Mutating a minibinder against a bacterial DUF4440 protein

An arginine on a strand of the target, a bacterial DUF4440 domain-containing protein, offers a positive charge and a long side chain to lean against. The site also includes acidic, aromatic and histidine residues. All structures and outcomes here come from a prediction model, and real binding may differ.

Target sequence: MNRTFLVGGAISVFFLTSTWSETLSPDAGAVTEVVNGFHDALRRGDAKAAMELLAPDAIILESGSAETREEYQQHHLAEDIAFSRAVTSTNSTLAVHIDGNVAWVSSTSRATGTFNGRQVNSAGVELMVLTNSPAGWRIRAIHWSNHALKKAD

Starting binder: MSEAVRELIKVILEARALGDITDEQAQKMVDILAAVEDDDEIDDALQDIRKQFPKKSYLIRLLHETAMQAR

Predicted complex (target, then binder):
């Protein structure tokens, strides 16, 4: 009675399991949704939704200044909403990096349109730091900087 | 008055002409900048404008961009 062991079959199974595939991170999806959700809230004029995506201790850095979450809400948010509704912005693909309960997300943008009677043609960069808690991923810090571009005539 | 300060005042006066700010707001911003004696005081003057007019975030951004380009 010849017992032939098909070691090749077991090896084939092991070779199939060694194939590399990139696994999508649930945290990368959640972080992306928060960042995109913040911009979407500004575009549709949803101040409450925008603020809910900020952590309680969030800071906003722009033009050499820092605002608390409360200062952003009271002083800056309304103009960000008005700007986002008046001006067309296109964003690069988000570059997402995650280490445990901390994420940092960078992107670039181009904004064109008219705001407060001025022609807008600007390039921008954005860095967001996010933290995860039992309440979910929230934006903990934003840094924005921008510069005007000359319009080709 | 330096060239950088003159460029900043032009931005403020244009904002007034466009109706973005009132005559009173423009005068207060101009007074802050006109008191600058040295270009290394410009950033402090812009922070003072921001503190007095915190809801004019886009105009503040334009002033900072103008100051950076004038260096």
């Amino acid at each position: 009675m010849n017992r032939t062991f098909l070691v090749g079959g077991a090896i084939s199974v092991f070779f199939l399991t060694s194939t590399w595939s990139e696994t999508l991170s649930p945290d990368a999806g959640a972080v992306t949704e928060v960042v995109n959700g913040f911009h979407d809230a500004l575009r549709r004029g949803d101040a409450k939704a925008a603020m809910e995506l900020l952590a309680p201790d969030a800071i906003i850095l722009e033009s050499g200044s820092a605002e608390t979450r409360e200062e952003y809400q009271q002083h800056h948010l309304a103009e960000d909403i008005a700007f986002s509704r008046a001006v067309t912005s296109t964003n690069s693909t988000l570059a997402v990096h995650i280490d445990g309960n901390v994420a940092w997300v960078s992107s670039t943008s181009r904004a064109t349109g008219t705001f407060n009677g001025r022609q807008v043609n600007s390039a921008g960069v954005e860095l967001m730091v996010l933290t995860n808690s039992p309440a979910g991923w929230r934006i903990r810090a934003i840094h924005w900087s921008n510069h005007a571009l000359k319009k080709a005539d | 008055m330096s060239e950088a300060v003159r460029e900043l005042i032009k931005v403020i006066l244009e904002a007034r002409a466009l109706g973005d700010i009132t005559d009173e707001q423009a005068q207060k911003m101009v007074d802050i900048l006109a008191a600058v004696e040295d270009d290394d005081e410009i950033d402090d003057a812009l922070q003072d404008i921001r503190k007095q007019f915190p809801k004019k975030s886009y105009l503040i951004r334009l002033l900072h961009e103008t100051a950076m380009q004038a260096r």

Mutations are always in the 71-residue binder. Each design is compared with the parent sequence, the best so far.

Does E14Q+E65R raise, lower or preserve binding? Prediction: It lowers it sharply. In the parent, Glu14 on helix 1 forms a salt bridge with target Arg118, and Glu65 on helix 4 rests against target Asn146. The mutant has no reliable placement, but glutamine cannot supply the charge for that bridge.

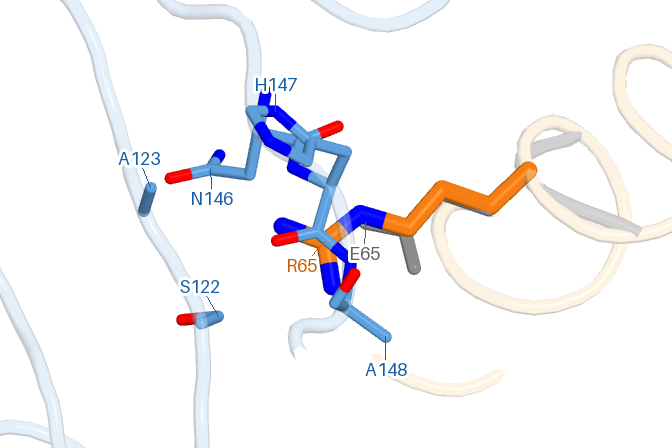
E65R (old side chain gray, new orange) is overlaid on the parent's pose near target Asn146, His147 and Ala148 (blue). Only one of the repeated predictions is pictured each time, with dashes for its possible hydrogen bonds; only those that persist from model to model count as bonds in the text.

Does K55E+E65R raise binding? Prediction: It doesn't; binding falls steeply. Loop residue Lys55 normally lies against target His75, and the model cannot place this mutant with confidence. Arg65 recurs, making it suspect, though it is never tested alone.

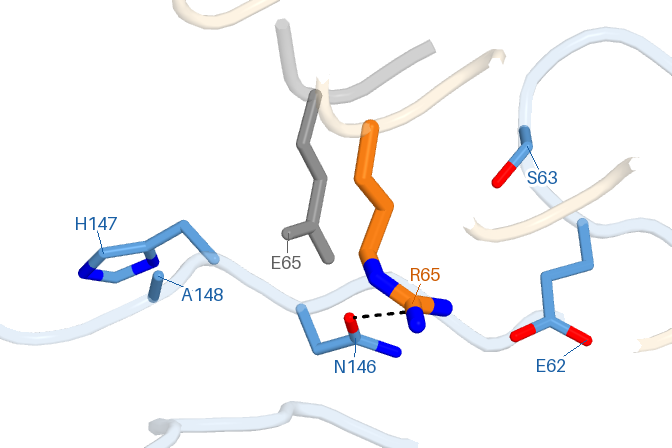
E65R is shown with target Glu62, Ser63, Asn146 and His147.

Does L62F+E65Q make the binder less sticky? Prediction: Yes, much less. On helix 4, Phe62 keeps leucine's contact with target Arg118, while Gln65 hydrogen-bonds to target Asn146 and touches His147. Binder His64 loses its hydrogen bond to the backbone of target Ser63, but the contacts hardly explain so large a drop.

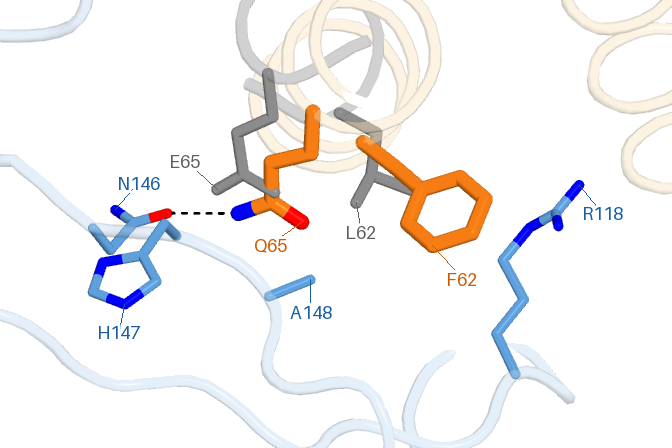
L62F and E65Q are shown with target Arg118, Asn146 and His147.

Would P54G+E65Q leave binding unaffected? Prediction: No, it would drop sharply, with no dependable pose. The parent's Pro54 sits against target His75. Glycine removes that ring and may loosen the binder's loop.

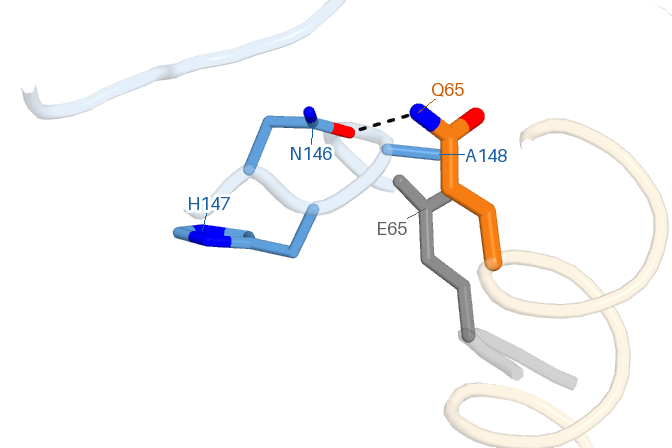
E65Q is shown with target Asn146, His147 and Ala148.

Is binding preserved, improved or reduced following A15E+R61G? Prediction: Greatly reduced, and the pose is uncertain. Ala15 on helix 1 only grazes target Arg118, whereas Arg61 hydrogen-bonds to target Ser122 and leans on Asn146. Glycine cannot make those contacts and may weaken helix 4.

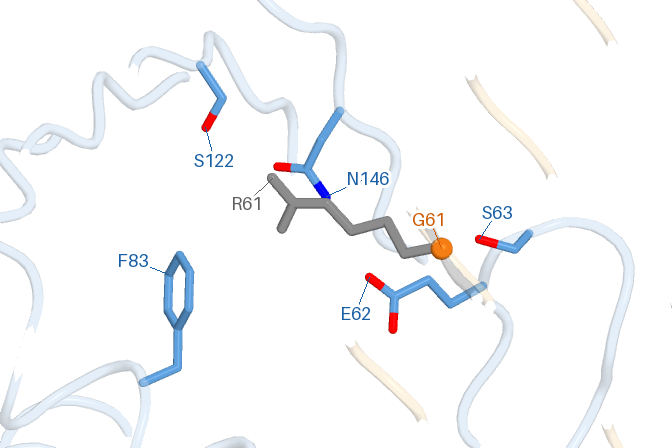
R61G is overlaid on the parent's pose near target Glu62, Ser122 and Asn146.

Any binding penalty from P54Y+L59Y? Prediction: Yes, a heavy one, with no trustworthy placement. Tyrosines replace Pro54, beside target His75, and helix 4's Leu59, which just brushes target Arg118. Both replacements of Pro54 accompany losses, hinting that its rigidity matters.

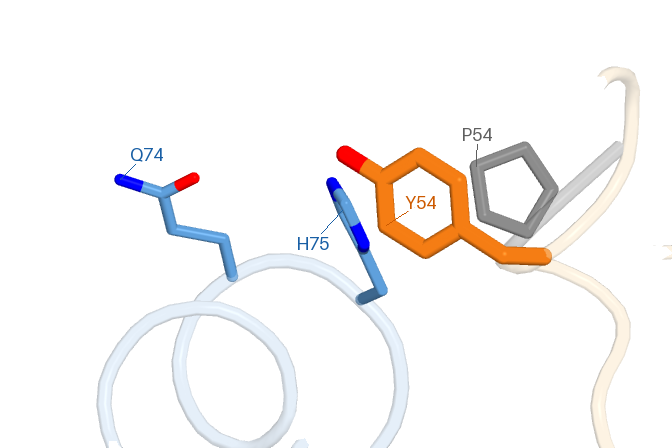
P54Y is overlaid on the parent's pose near target Gln74 and His75.

Does D20N+S57H raise, lower or preserve binding? Prediction: It roughly preserves it, in a different pose, and the parent stays. Loop residue Asn20 sheds aspartate's charge clash with target Glu79, but also its hydrogen bond to target Asn116. At the start of helix 4, His57 trades serine's hydrogen bonds with target Glu79 for one with Glu67. Gains and losses may cancel.

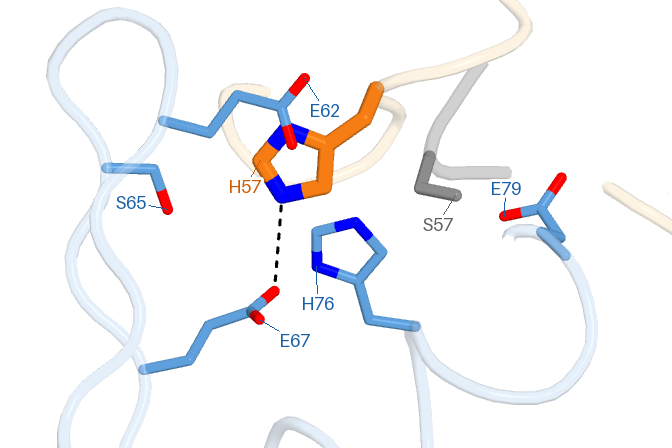
S57H is shown with target Glu62, Glu67, His76 and Glu79.

Does A15L+Y58F raise binding? Prediction: It doesn't; binding drops sharply and no convincing pose emerges. The parent's Tyr58, on helix 4, nestles against target Phe83 and Phe115. Phenylalanine removes its hydroxyl, while Leu15 adds bulk near target Arg118. Either could be responsible.

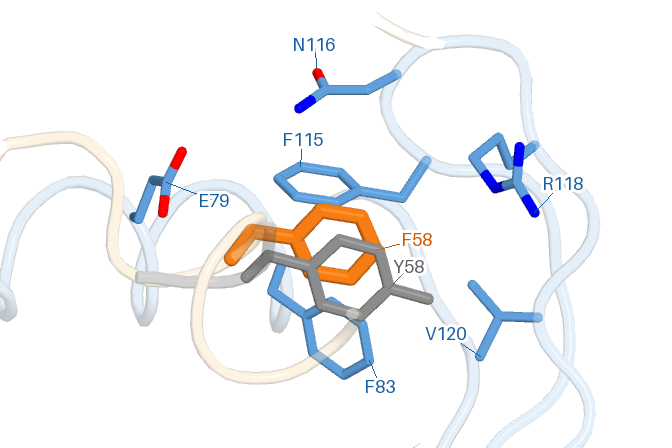
Y58F is shown with target Glu79, Phe83 and Phe115.

Does K55N+S57K make the binder less sticky? Prediction: Yes, less sticky. Lys57 gains salt bridges with target Glu62 and Asp80, but Asn55 hardly reaches target His75. The backbone hydrogen bond from binder Tyr58 to target Glu79 also disappears. New charge pairs apparently do not offset the losses.

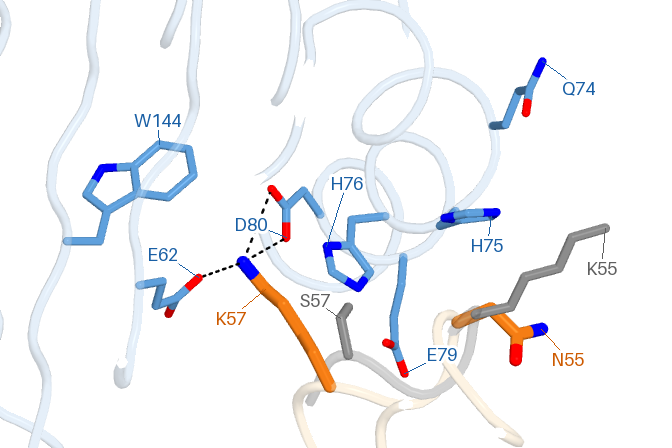
K55N and S57K are shown with target Glu62, His75, Glu79 and Asp80.

Would S57V+Y58Q leave binding unaffected? Prediction: No, it would drop. Val57 lacks serine's side-chain hydrogen bond to target Glu79. Gln58 still touches target Phe83 and Phe115, but probably suits them less than an aromatic ring does.

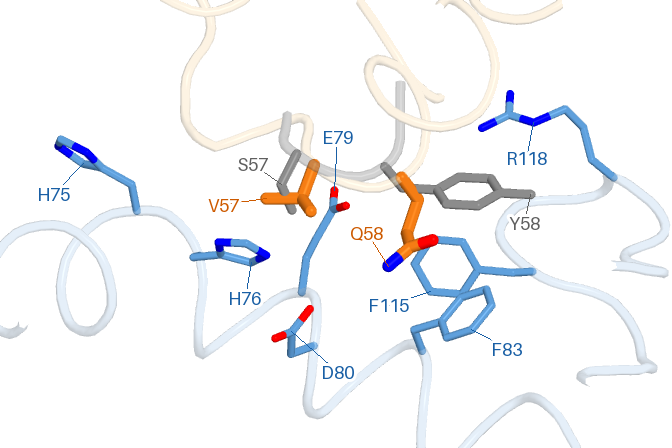
S57V and Y58Q are shown with target His76, Glu79, Phe83 and Phe115.

Is binding preserved, improved or reduced following K56L+S57L? Prediction: Greatly reduced, without a reliable pose. Loop residue Lys56 skims target Glu79, and Ser57 hydrogen-bonds to it. Paired leucines may be a poor match for this acidic patch.

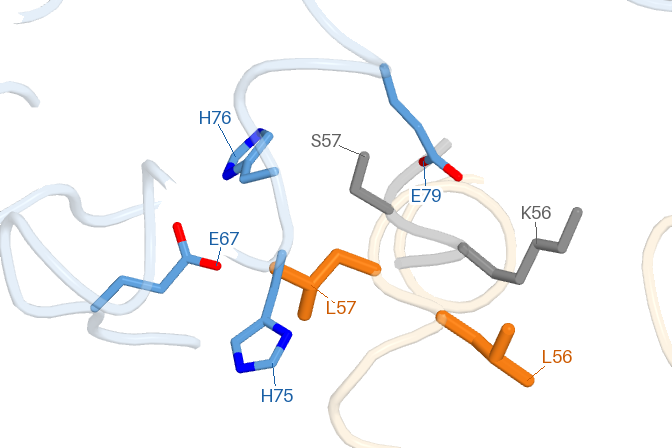
K56L and S57L are shown with target His75, His76 and Glu79.

Any binding penalty from A15S+L62F? Prediction: None; it's a bonus, and this becomes the parent sequence. Ser15 hydrogen-bonds to target Arg118, which alanine only grazed, and Phe62 lies against the same arginine. Binder Lys56 gains a salt bridge with target Glu79. L62F earlier accompanied a loss, so its partner mutation seems to matter.

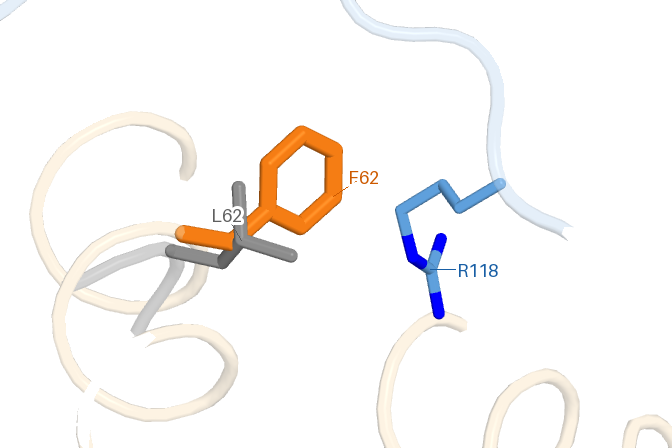
L62F is shown with target Arg118.

Does V11Y+E65Q raise, lower or preserve binding? Prediction: It raises it, and both mutations carry forward. On helix 1, Tyr11 keeps valine's backbone hydrogen bond to target Arg118 and adds side-chain hydrogen bonding and packing. Gln65 hydrogen-bonds to target Asn146 and reaches Ala148. Binder Tyr58 gains a hydrogen bond to target Asp80, though the Lys56 bridge lapses. E65Q appeared in earlier losses, so any benefit probably depends on context.

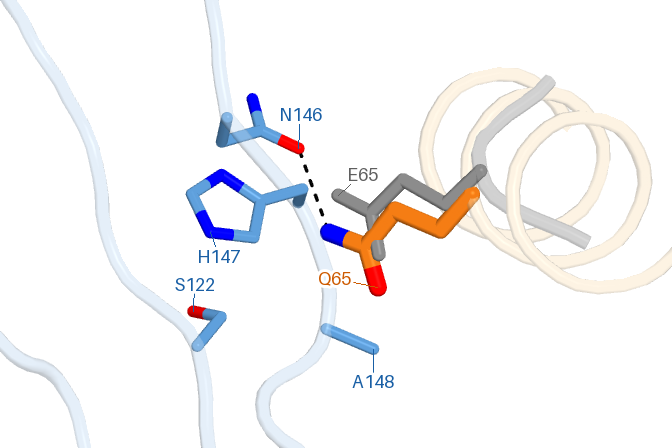
E65Q is shown with target Asn146, His147 and Ala148.

Does E14P+R50H raise binding? Prediction: It doesn't; binding plunges and the placement is doubtful. Proline removes Glu14's salt bridge with target Arg118 and may kink helix 1. On helix 3, the shorter histidine may miss Arg50's hydrogen bond to target Ser65.

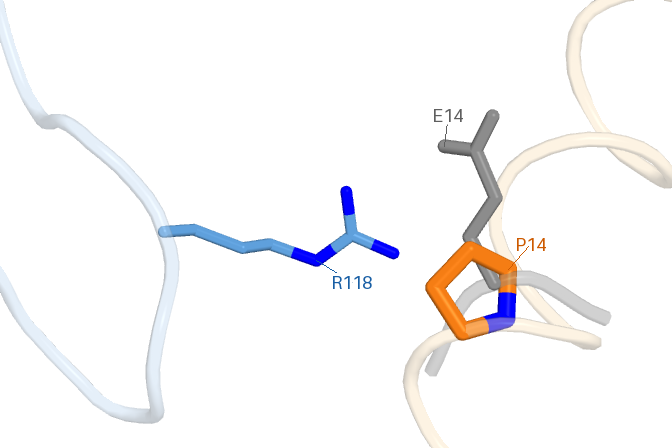
E14P is overlaid on the parent's pose near target Arg118.

Does Y58F+Q65E make the binder less sticky? Prediction: Yes, far less. Phe58 keeps tyrosine's packing but loses the hydrogen bond to target Asp80, and Glu65 loses the one to target Asn146. These polar links plausibly matter, though their shares cannot be separated.

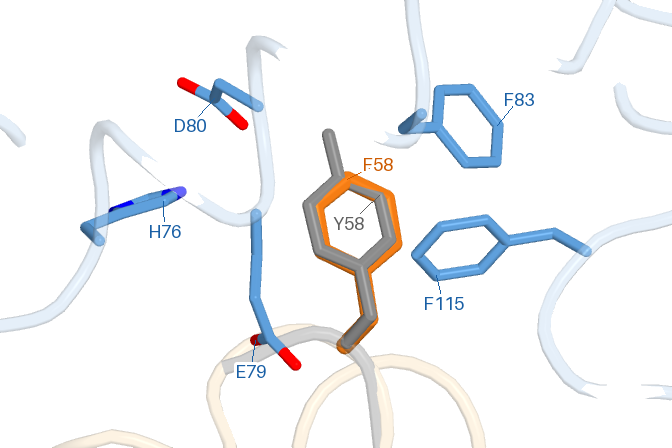
Y58F is shown with target Glu79, Asp80, Phe83 and Phe115.

Would S57P+M68Q leave binding unaffected? Prediction: No, it would rise, giving a new parent sequence. Pro57 gives up serine's hydrogen bonds to target His75 and Glu79 and settles against His76 and Glu79. Binder Lys56 regains its salt bridge. Farther along helix 4, Gln68 only brushes target His147, where methionine had firmer contact. Proline often suits the start of a helix and may steady this one.

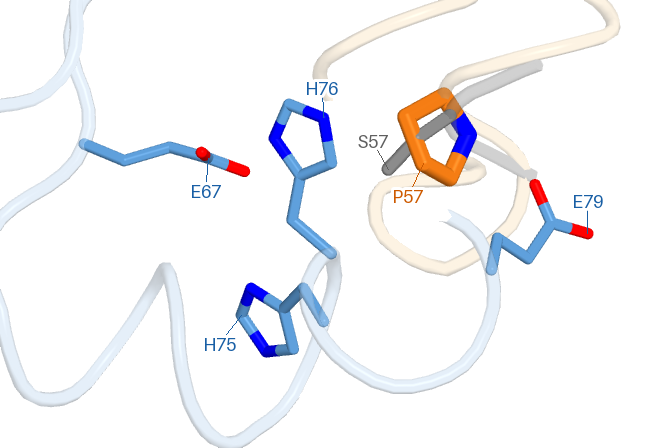
S57P is shown with target His75, His76 and Glu79.

Is binding preserved, improved or reduced following Y11V+Q65E? Prediction: Greatly reduced. Val11 retains only the backbone hydrogen bond to target Arg118, and Glu65 lets go of target Asn146 and Ala148. This reversal supports Tyr11 and Gln65 as a pair without singling out either.

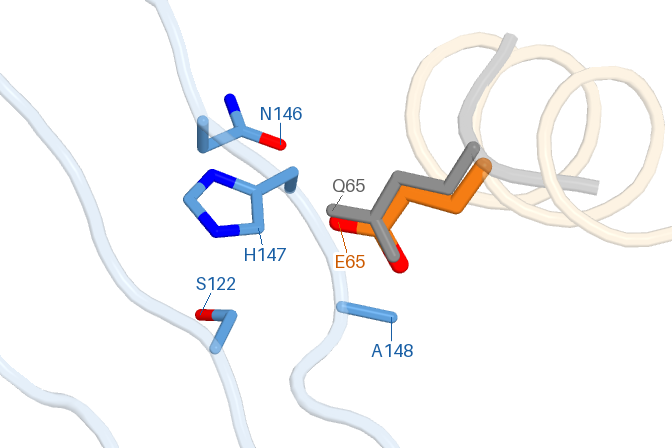
Q65E is shown with target Asn146, His147 and Ala148.

Any binding penalty from Y58W+Q68E? Prediction: Yes, a large one. Trp58 keeps most of tyrosine's contacts, including the hydrogen bond to target Asp80, while Glu68 loses glutamine's faint touch on target Asn146 and His147. The contacts do not explain the size of the loss.

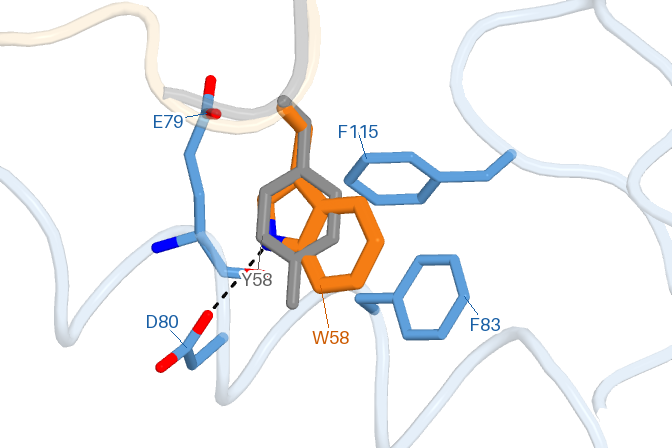
Y58W is shown with target Glu79, Asp80, Phe83 and Phe115.

The best design carries V11Y+A15S+S57P+L62F+E65Q+M68Q. It has a confidently modelled interface and is predicted to bind far better than the start.

Final binder: MSEAVRELIKYILESRALGDITDEQAQKMVDILAAVEDDDEIDDALQDIRKQFPKKPYLIRFLHQTAQQAR

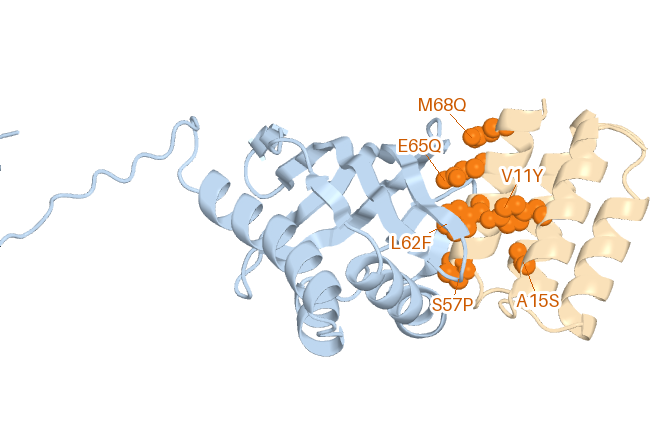
The final complex shows the target in pale blue, the binder in pale orange and the changed side chains as orange spheres.

The predictions favor surrounding target Arg118 with an acid at binder position 14, a small hydrogen-bonding residue at 15, tyrosine at 11 and leucine at 18. Along the target's His75, His76 and Glu79, they favor the binder's Pro54, Lys55, Lys56 and Pro57, combining rigid rings with positive charge.

On helix 4, they favor Tyr58, whose ring meets target Phe83 and Phe115 while its hydroxyl reaches Asp80. Binder Phe62 also ends up against target Phe115, Arg61 pairs with target Glu62, and neutral Gln65 hydrogen-bonds to target Asn146.

The predictions argue against replacing binder Glu14, Pro54, Lys55 or Tyr58, and against leucines at 56 and 57, glycine at 61, or arginine or a return to glutamate at 65. Every design changes a pair of residues, so each single-position preference remains an inference.